# Minibinder design against a TIGR02444 family protein

The target was a TIGR02444 family protein from *Psychrosphaera*.

Target sequence: MTNLIEPAELWHFSITSYQQDELQNELLSWQNSYDGNVNMALFCLYCDDLSIQISDTELDLLHNQISVFSRKFTQTIRVSRETFKQQKAQIHKYEDIRHHLLEAELLFEQQEQSLLCDMMNRDAAEYQSNIAAPHNWARYQSLLKRSSES

Starting binder: MEEFREASKTMSNEELAVYIVEEMKKAGLSGFEMVDVMLKAADELGVSEDKLFDALDDYVDGRELRIIYLLFLDRKSNRR

The two are predicted to dock like this:
Amino acid sequence: MTNLIEPAELWHFSITSYQQDELQNELLSWQNSYDGNVNMALFCLYCDDLSIQISDTELDLLHNQISVFSRKFTQTIRVSRETFKQQKAQIHKYEDIRHHLLEAELLFEQQEQSLLCDMMNRDAAEYQSNIAAPHNWARYQSLLKRSSES
Amino acid sequence: MEEFREASKTMSNEELAVYIVEEMKKAGLSGFEMVDVMLKAADELGVSEDKLFDALDDYVDGRELRIIYLLFLDRKSNRR
């Protein structure tokens, strides 16, 4: 079946979302307070905007897949960039290296969104269109809280 | 911008980048507002983008820096 959401559409939605102070603050809080994945949050929010409901089974599968990739690559490079900053005075090419680390981090963010879109296309039966109040973002947060409390 | 233009007469590019970032933080600008100021500084005063982000890295955490950088790139592409 064809993709329900193209990666470029999700990326554009993400930029638009970051331009909104309230939403940007919510996403940063998600990241800072829960070590949450903002791309998963953005995916849920975009599906909510499109009136698409993600099944609970699919939410869990998406979470697990994105968490593995993010921990291996995206979070690792971000930690490396932060640690690298502590050595700034000793690094001759600091600005060049920081620039490339930041660019690589953004590319991994884009790859996370592509992974989510690919899984959506693969698992199309788990998505229902024309659902007026899917609440994917709220449901995802609730699933994580229940899991961590168990 | 008039304050930064006057400062540019006596500051190096790196000093000016630090000054601009400090003034933005004192003013309590949001990430989006900071992007607007940084673009104008680069375009109008020739302040290095790399030096601006190097200075900003001292005042925001890495998660926020990434968002600001993304918005900066997007805004830069749309202004041209």
């Amino acid at each position: 079946m064809t993709n329900l959401i193209e990666p470029a559409e999700l990326w554009h939605f993400s930029i638009t979302s970051y331009q909104q102070d309230e939403l940007q603050n919510e996403l940063l809080s998600w990241q800072n307070s829960y070590d949450g994945n903002v791309n998963m949050a953005l995916f849920c929010l975009y599906c909510d905007d499109l009136s698409i409901q993600i099944s609970d089974t699919e939410l869990d599968l998406l979470h697990n897949q994105i968490s593995v990739f993010s921990r291996k690559f995206t979070q690792t490079i971000r930690v490396s960039r932060e640690t690298f900053k502590q050595q700034k005075a000793q690094i001759h090419k600091y600005e060049d290296i920081r620039h490339h680390l930041l660019e690589a981090e953004l590319l991994f963010e884009q790859q996370e969104q592509s992974l989510l879109c690919d899984m959506m296309n693969r698992d199309a039966a788990e998505y229902q269109s024309n659902i007026a109040a899917p609440h994917n973002w709220a449901r995802y947060q609730s699933l994580l809280k229940r899991s961590s409390e168990s | 911008m008039e304050e930064f233009r006057e400062a540019s007469k006596t500051m190096s590019n790196e000093e000016l980048a630090v000054y601009i970032v400090e003034e933005m933080k004192k003013a309590g600008l949001s990430g989006f507002e900071m992007v607007d100021v940084m673009l104008k500084a680069a375009d109008e005063l020739g302040v290095s983008e790399d030096k601006l982000f190097d200075a900003l890295d001292d005042y925001v955490d890495g998660r926020e820096l990434r968002i600001i950088y993304l918005l900066f790139l997007d805004r830069k592409s749309n202004r041209r």

All structures and changes in binding described here were computational predictions, and none was checked by experiment.

## Trial 1: Leu70Ala

Replacing the binder's Leu70 with alanine left the ranking about the same, and the starting design remained the parent. Leucine, in helix 5, had rested against the target's Trp11, Ile15 and Tyr18. Alanine kept Trp11 and touched Leu106, which binder Arg66 no longer reached. A large side chain here seemed dispensable.

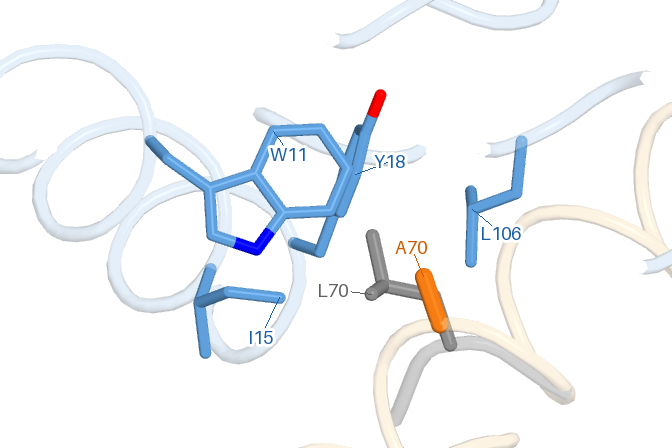
Leu70Ala, with the old side chain in gray, the new one in orange, and target Trp11, Ile15, Tyr18 and Leu106 in blue. These views use one predicted model apiece and draw its polar contacts as dashes; the description keeps to bonds found in a majority of the models.

## Trial 2: Asp58Asn/Tyr69Glu

This pair ranked far worse, and the binder could not be placed reliably. Asp58 had only grazed target Lys85 and Lys88, whereas Tyr69 had lain against Leu102, Glu103 and Leu106 and hydrogen-bonded to Glu103. A carboxylate probably suited that nonpolar and acidic patch poorly, although neither replacement was tested alone.

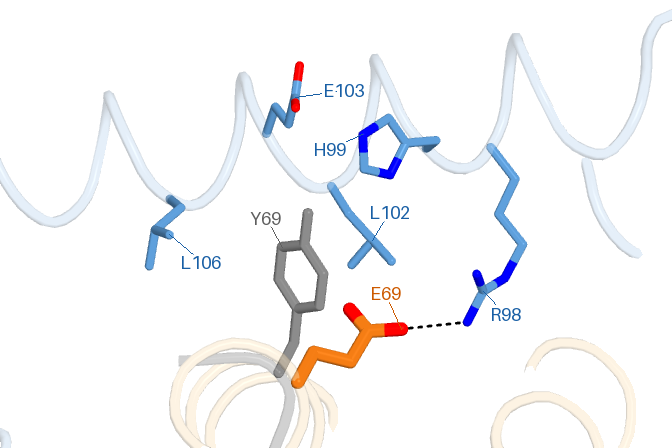
Tyr69Glu, with target Arg98, His99, Leu102, Glu103 and Leu106.

## Trial 3: Val60Lys

Val60Lys ranked far worse and gave no dependable model of the complex. The valine, in a binder loop, had made only marginal contact with target Lys85. Lysine may have been repelled by that positive charge or may have disturbed the loop.

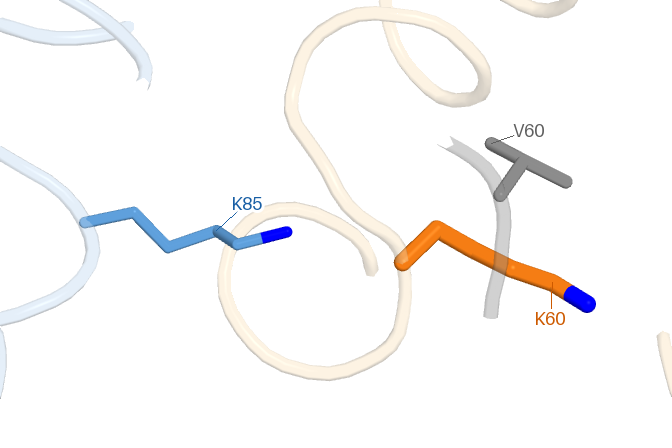
Val60Lys laid onto the parent's pose, beside target Lys85.

## Trial 4: Gly31Ser/Arg63Gly

The double replacement ranked better and became the parent. In helix 3, Ser31 hydrogen-bonded to target Gln24, where glycine had made no steady contact. In helix 5, losing Arg63 removed hydrogen bonds to target Gln31 and Asn32 and a salt bridge to Asp35, but also a like-charge approach to Arg78. Binder Asp61 took over the bonding to Asn32. Either the new hydrogen bonds or the removal of that repulsion could have helped.

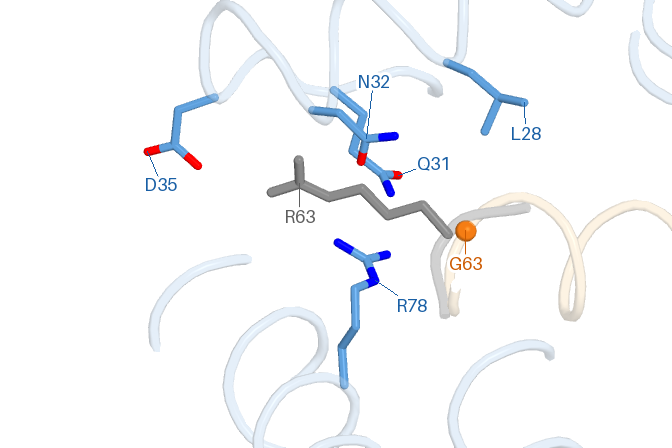
Arg63Gly, with target Leu28, Gln31, Asn32, Asp35 and Arg78.

## Trial 5: Gly62Asp

With aspartate at position 62, the design ranked worse. The new residue kept glycine's backbone hydrogen bond to target Arg81 and added salt bridges to Arg81 and Lys85, but it also pressed against the negative Glu82. Binder Glu64 lost contact with target Leu28. Crowding and repulsion at the start of helix 5 may have outweighed the new ion pairs.

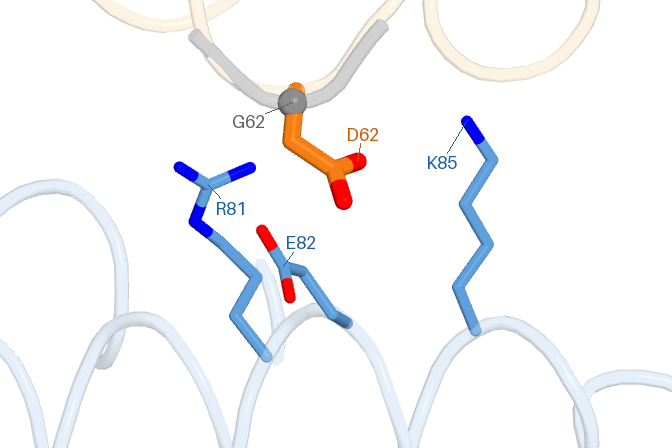
Gly62Asp, with target Arg81, Glu82 and Lys85.

## Trial 6: Lys51Glu/Tyr69His

These replacements ranked worse than the parent. In helix 4, Lys51's salt bridge to target Glu95 gave way to a meeting of two negative charges. His69 still touched target Leu102 and Glu103, but lost tyrosine's contact with Leu106 and its hydrogen bonds to His99 and Glu103. Both changes plausibly carried a cost.

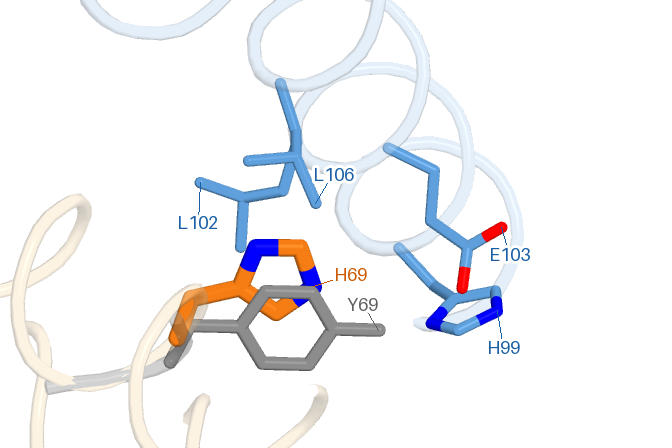
Tyr69His, with target His99, Leu102, Glu103 and Leu106.

## Trial 7: Asp50Glu/Lys51Arg/Gly62Asp

The combination ranked far worse. Glu50 reached target His99 but lost the backbone hydrogen bond to Arg98, while Arg51 preserved the salt bridge to Glu95. Asp62 paired with target Arg81 and Arg98, yet again met Glu82, and the backbone bond to Arg81 disappeared. Since Gly62Asp had been unfavorable alone, it probably explained part of the decline.

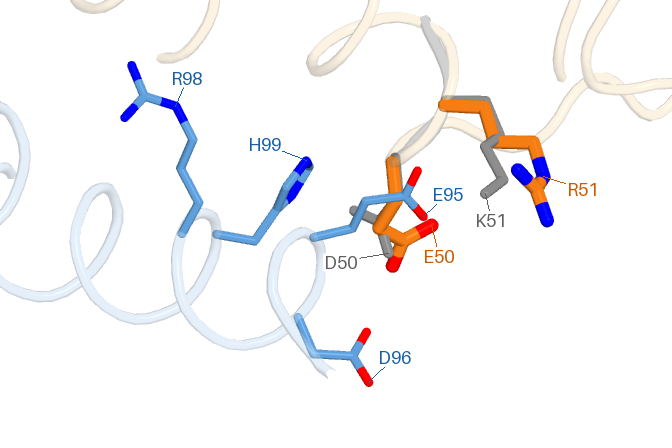
Asp50Glu and Lys51Arg, with target Glu95, Asp96, Arg98 and His99.

## Trial 8: Phe32Leu

Phe32Leu ranked better and was carried forward. In the parent, this helix 3 phenylalanine had only brushed target Gln19, whereas leucine settled against it. Elsewhere, binder Asp54 gained contact with target Tyr94, and binder Arg66 no longer lay close to the positive Arg81. The smaller, more flexible side chain may have let the binder seat more closely.

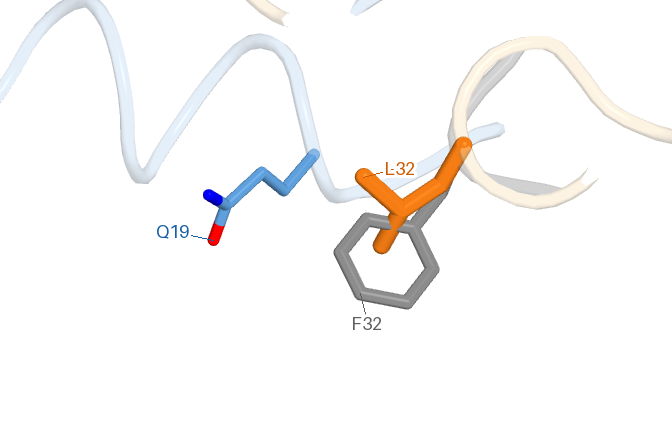
Phe32Leu beside target Gln19.

## Trial 9: Asp50Glu/Asp54Ala/Asp74His

Together, these three ranked worse. Glu50 gave up aspartate's backbone hydrogen bond and salt bridge to target Arg98. Ala54 still touched Glu95 but lost the salt bridge to Lys88 and the contact with Tyr94. His74 met target Ile15 as aspartate had. The weakened polar attachments of helix 4 were the likeliest cause.

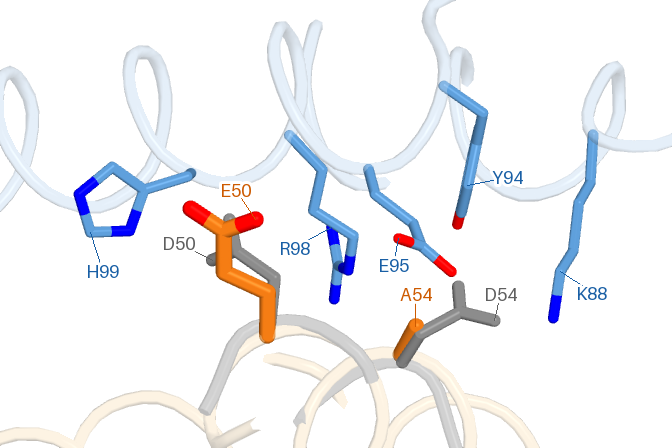
Asp54Ala and Asp50Glu, with target Lys88, Tyr94, Glu95, Arg98 and His99.

## Trial 10: Ile67Tyr

Tyrosine in place of Ile67 ranked far worse. Both side chains lay against target Tyr18, Gln24 and Leu28, so the contacts did not explain the drop. A bulky ring with a polar tip may have fitted this site less well than a compact aliphatic group.

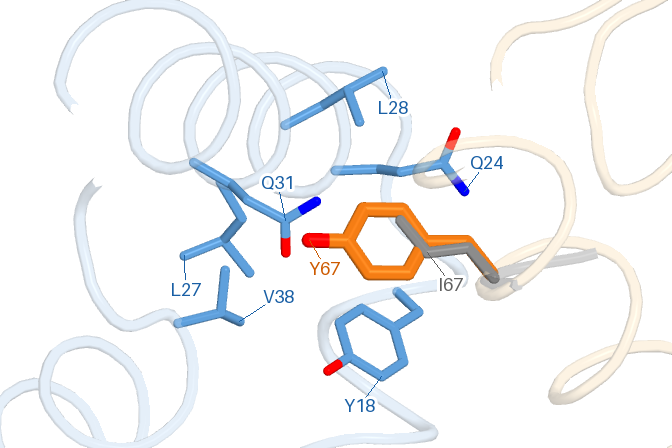
Ile67Tyr, with target Tyr18, Gln24, Leu27, Leu28, Gln31 and Val38.

## Trial 11: Ser31Gln

Lengthening binder Ser31 to glutamine made the design rank worse. The hydrogen bond to target Gln24 survived, leaving no evident cause among the contacts. Serine perhaps made the same bond with less conformational freedom to lose.

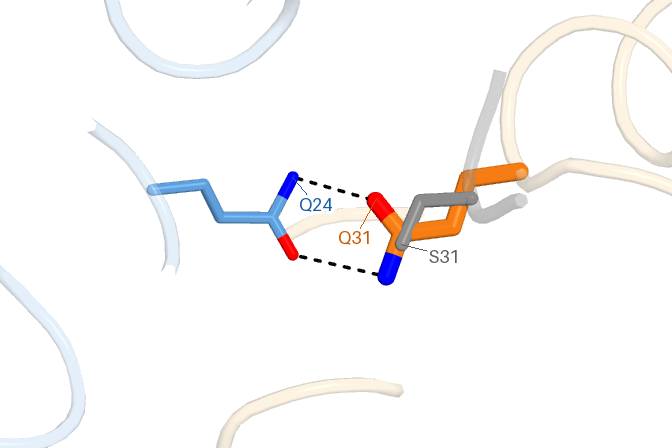
Ser31Gln beside target Gln24.

## Trial 12: Gly62Asp/Leu71Val/Leu73Val

This variant ranked far worse. Asp62 formed salt bridges to target Arg81 and Lys85, but sat against Glu82 and lacked glycine's backbone hydrogen bond. Val71 touched target Gln19 instead of Tyr18, and Val73 lost leucine's faint contacts with Glu103 and Leu106. Valine favors helices less than leucine does, so weakening of helix 5 may have added to the cost of Asp62.

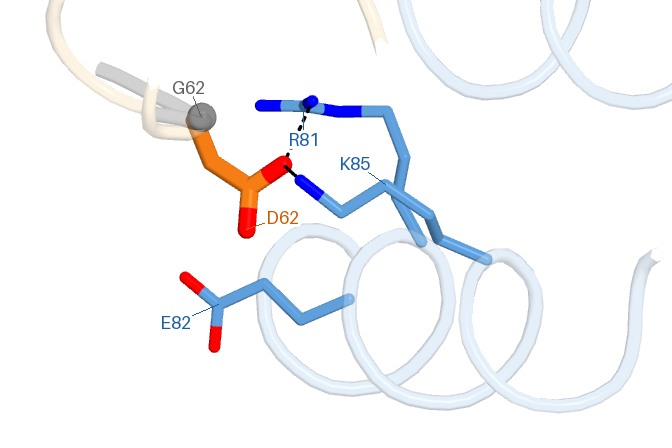
Gly62Asp, with target Arg81, Glu82 and Lys85.

## Trial 13: Lys51Arg/Phe53Trp/Gly62Ala

The triple replacement ranked far worse, with no trustworthy binding arrangement. In the parent, Lys51 had paired with target Glu95, Phe53 had skimmed Arg98, and Gly62 had bonded through its backbone to Arg81. The result was consistent with position 62 having little room for any side chain, though the larger Trp53 could also have been responsible.

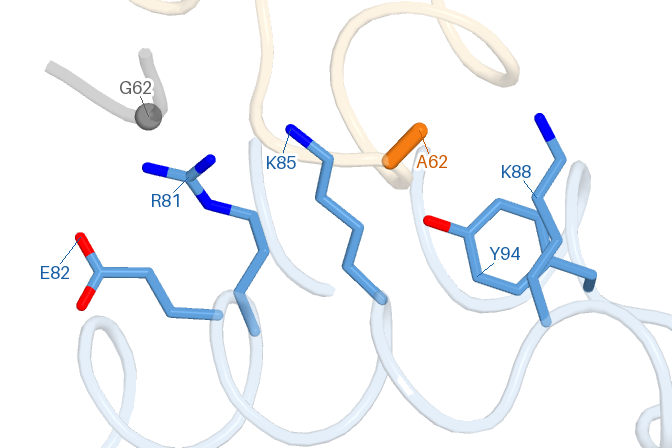
Gly62Ala laid onto the parent's pose, with target Arg81, Glu82, Lys85, Lys88 and Tyr94.

## Trial 14: Glu14Arg/Lys51Arg/Tyr69Phe

This set ranked better and became the parent. Phe69 gave up tyrosine's hydrogen bonds but lay against target His99, Leu102, Glu103 and Leu106, suggesting that the ring mattered more than the hydroxyl. Arg51 retained lysine's contact and salt bridge with target Glu95. In helix 2, Glu14 had made no steady contact, and Arg14 merely approached the like charge of target Lys88. The gain could not be assigned to any one replacement.

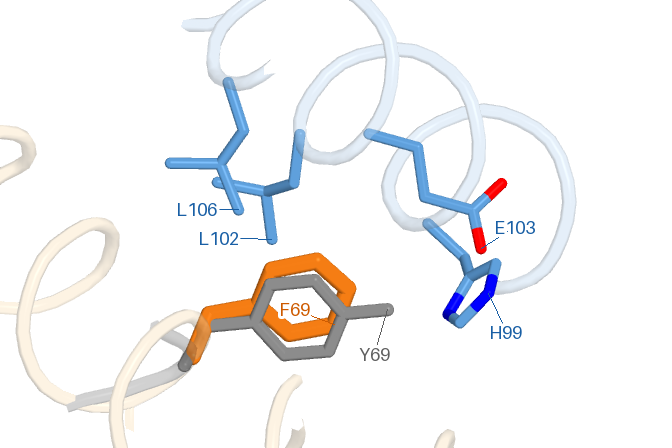
Tyr69Phe, with target His99, Leu102, Glu103 and Leu106.

## Trial 15: Glu64Gln/Asp74His

These two helix 5 replacements ranked far worse and left the binder's position uncertain. Glu64 had lightly touched target Gln24 and Leu28, and Asp74 had rested on Ile15. Such modest contacts did not account for the decline, although removing two negative charges might have affected the helix or its attraction to the target.

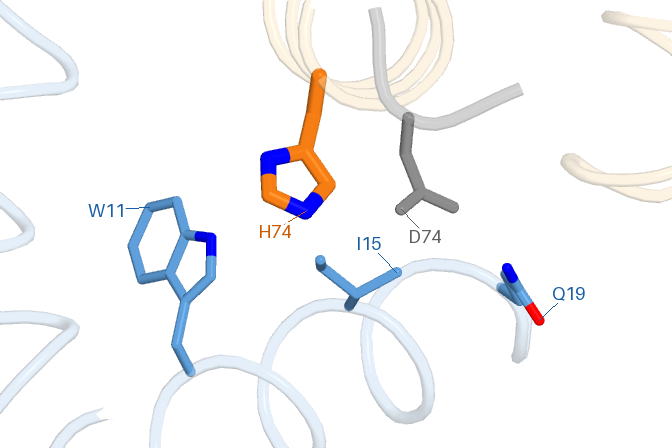
Asp74His laid onto the parent's pose, with target Trp11, Ile15 and Gln19.

## Trial 16: Asp50Tyr/Asp58Glu/Phe69Tyr

The resulting design ranked far worse. Tyr50 kept the backbone bond to target Arg98 and spread over Glu95, Asp96 and His99, while binder Arg51 lost its packing against Glu95. Glu58 shifted a salt bridge from target Lys85 to Lys88, and Tyr69 restored the hydrogen bonds to His99 and Glu103. Earlier parents had accommodated Tyr69, so the helix 4 replacements were the more likely cause.

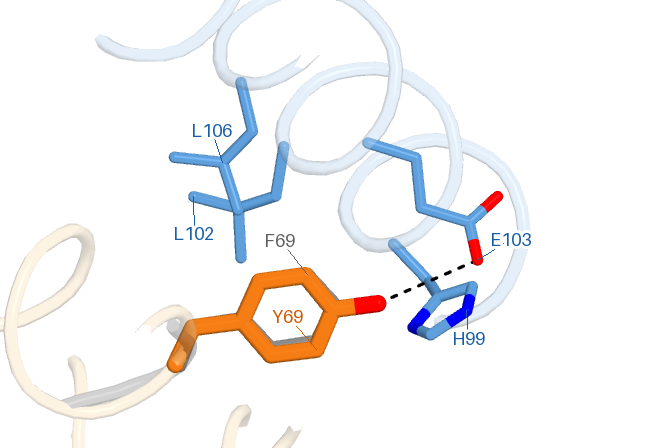
Phe69Tyr, with target His99, Leu102, Glu103 and Leu106.

## Trial 17: Asp54Ala

On its own, Asp54Ala ranked far worse, and no convincing complex emerged. Aspartate had formed a salt bridge with target Lys88 while lying against the like-charged Glu95. The bridge was apparently worth more than the repulsion cost. The same replacement had accompanied a milder decline in trial 9, with a different parent and other replacements, so its effect probably depended on context.

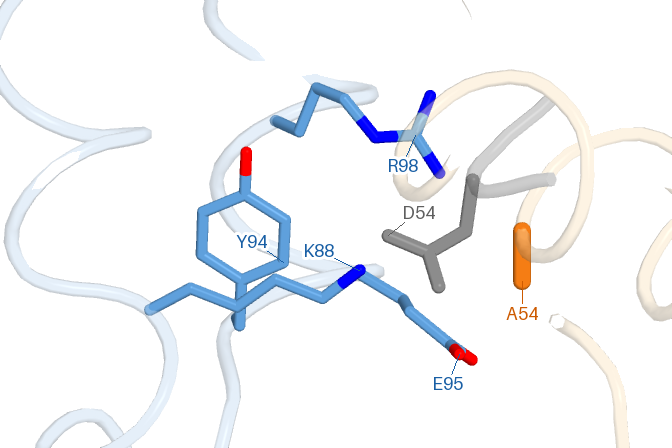
Asp54Ala laid onto the parent's pose, with target Lys88, Tyr94, Glu95 and Arg98.

## Trial 18: Phe53Ile/Asp54Val/Leu71Ile

This combination ranked far worse than the parent. Val54 touched target Tyr94, Glu95 and Arg98 but could not pair with Lys88. Ile53 grazed Leu102 instead of Arg98, Ile71 made firmer contact with Tyr18 and Gln19, and binder Asp50 lost its backbone bond to Arg98. Added packing did not appear to compensate for the missing polar interactions.

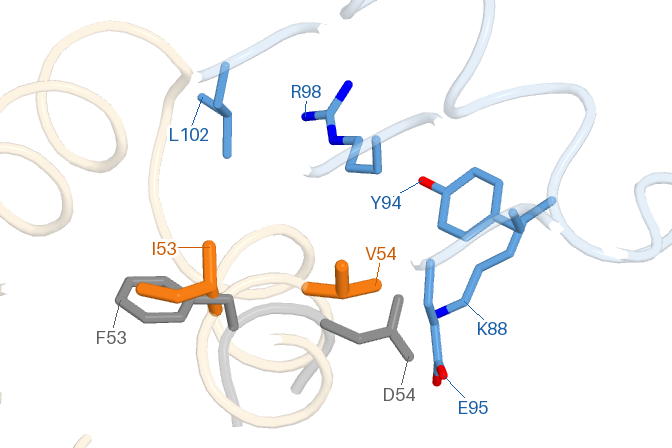
Asp54Val and Phe53Ile, with target Lys88, Tyr94, Glu95, Arg98 and Leu102.

## Trial 19: Asp50Glu/Leu70Ala

The pair ranked worse. Glu50 kept the backbone bond to target Arg98, stayed near the negative Asp96 and added contact with His99. Ala70 retained Leu106 but lost Trp11, Ile15 and Tyr18. Leu70Ala had been neutral in the starting design, which pointed toward Glu50, although leucine may have mattered more in this parent.

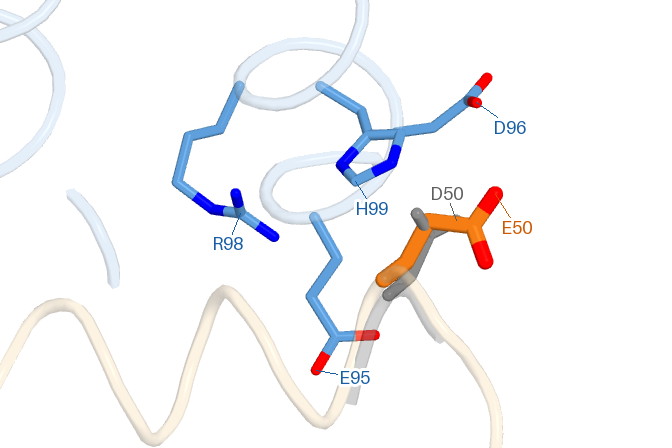
Asp50Glu, with target Glu95, Asp96, Arg98 and His99.

## The final design and the target's preferences

The best design came from trial 14 and carried Glu14Arg/Gly31Ser/Phe32Leu/Lys51Arg/Arg63Gly/Tyr69Phe. It ranked far better than the starting binder, and its interface was predicted with confidence.

Final binder: MEEFREASKTMSNRELAVYIVEEMKKAGLSSLEMVDVMLKAADELGVSEDRLFDALDDYVDGGELRIIFLLFLDRKSNRR

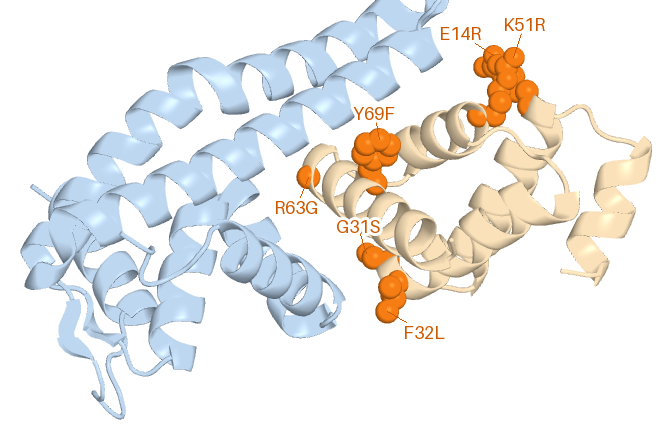
The final complex, with the target in pale blue, the binder in pale orange and the side chains that differ from the start as orange spheres.

The predictions favored a binder whose helix 5 supplied most of the nonpolar contact: compact Ile67 against target Tyr18, Gln24 and Leu28, and an aromatic ring at position 69 across His99, Leu102, Glu103 and Leu106. Leu70 covered target Trp11, Ile15 and Tyr18, although alanine was tolerated there in the starting design. Arg66, which was never varied, paired with target Glu105 and Glu109.

On helix 4, the predictions favored matched charges, above all Asp54 opposite target Lys88. Asp57 and Asp58 paired with Lys85, a positive residue at position 51 met Glu95, and Asp50 held Arg98 through a backbone hydrogen bond. Glycine was preferred at position 62, next to target Arg81. On helix 3, serine outranked glutamine at position 31, facing target Gln24, and leucine outranked phenylalanine at position 32, facing Gln19.

The replacements most clearly disfavored were lysine at binder position 60, aspartate at 62, tyrosine at 67 and loss of the carboxylate at 54. Larger residues at 50, and glutamate or histidine at 69, also accompanied poorer rankings, though only in combinations. Overall, the predictions favored side chains that fitted their sites and preserved existing interactions over those that simply added contacts.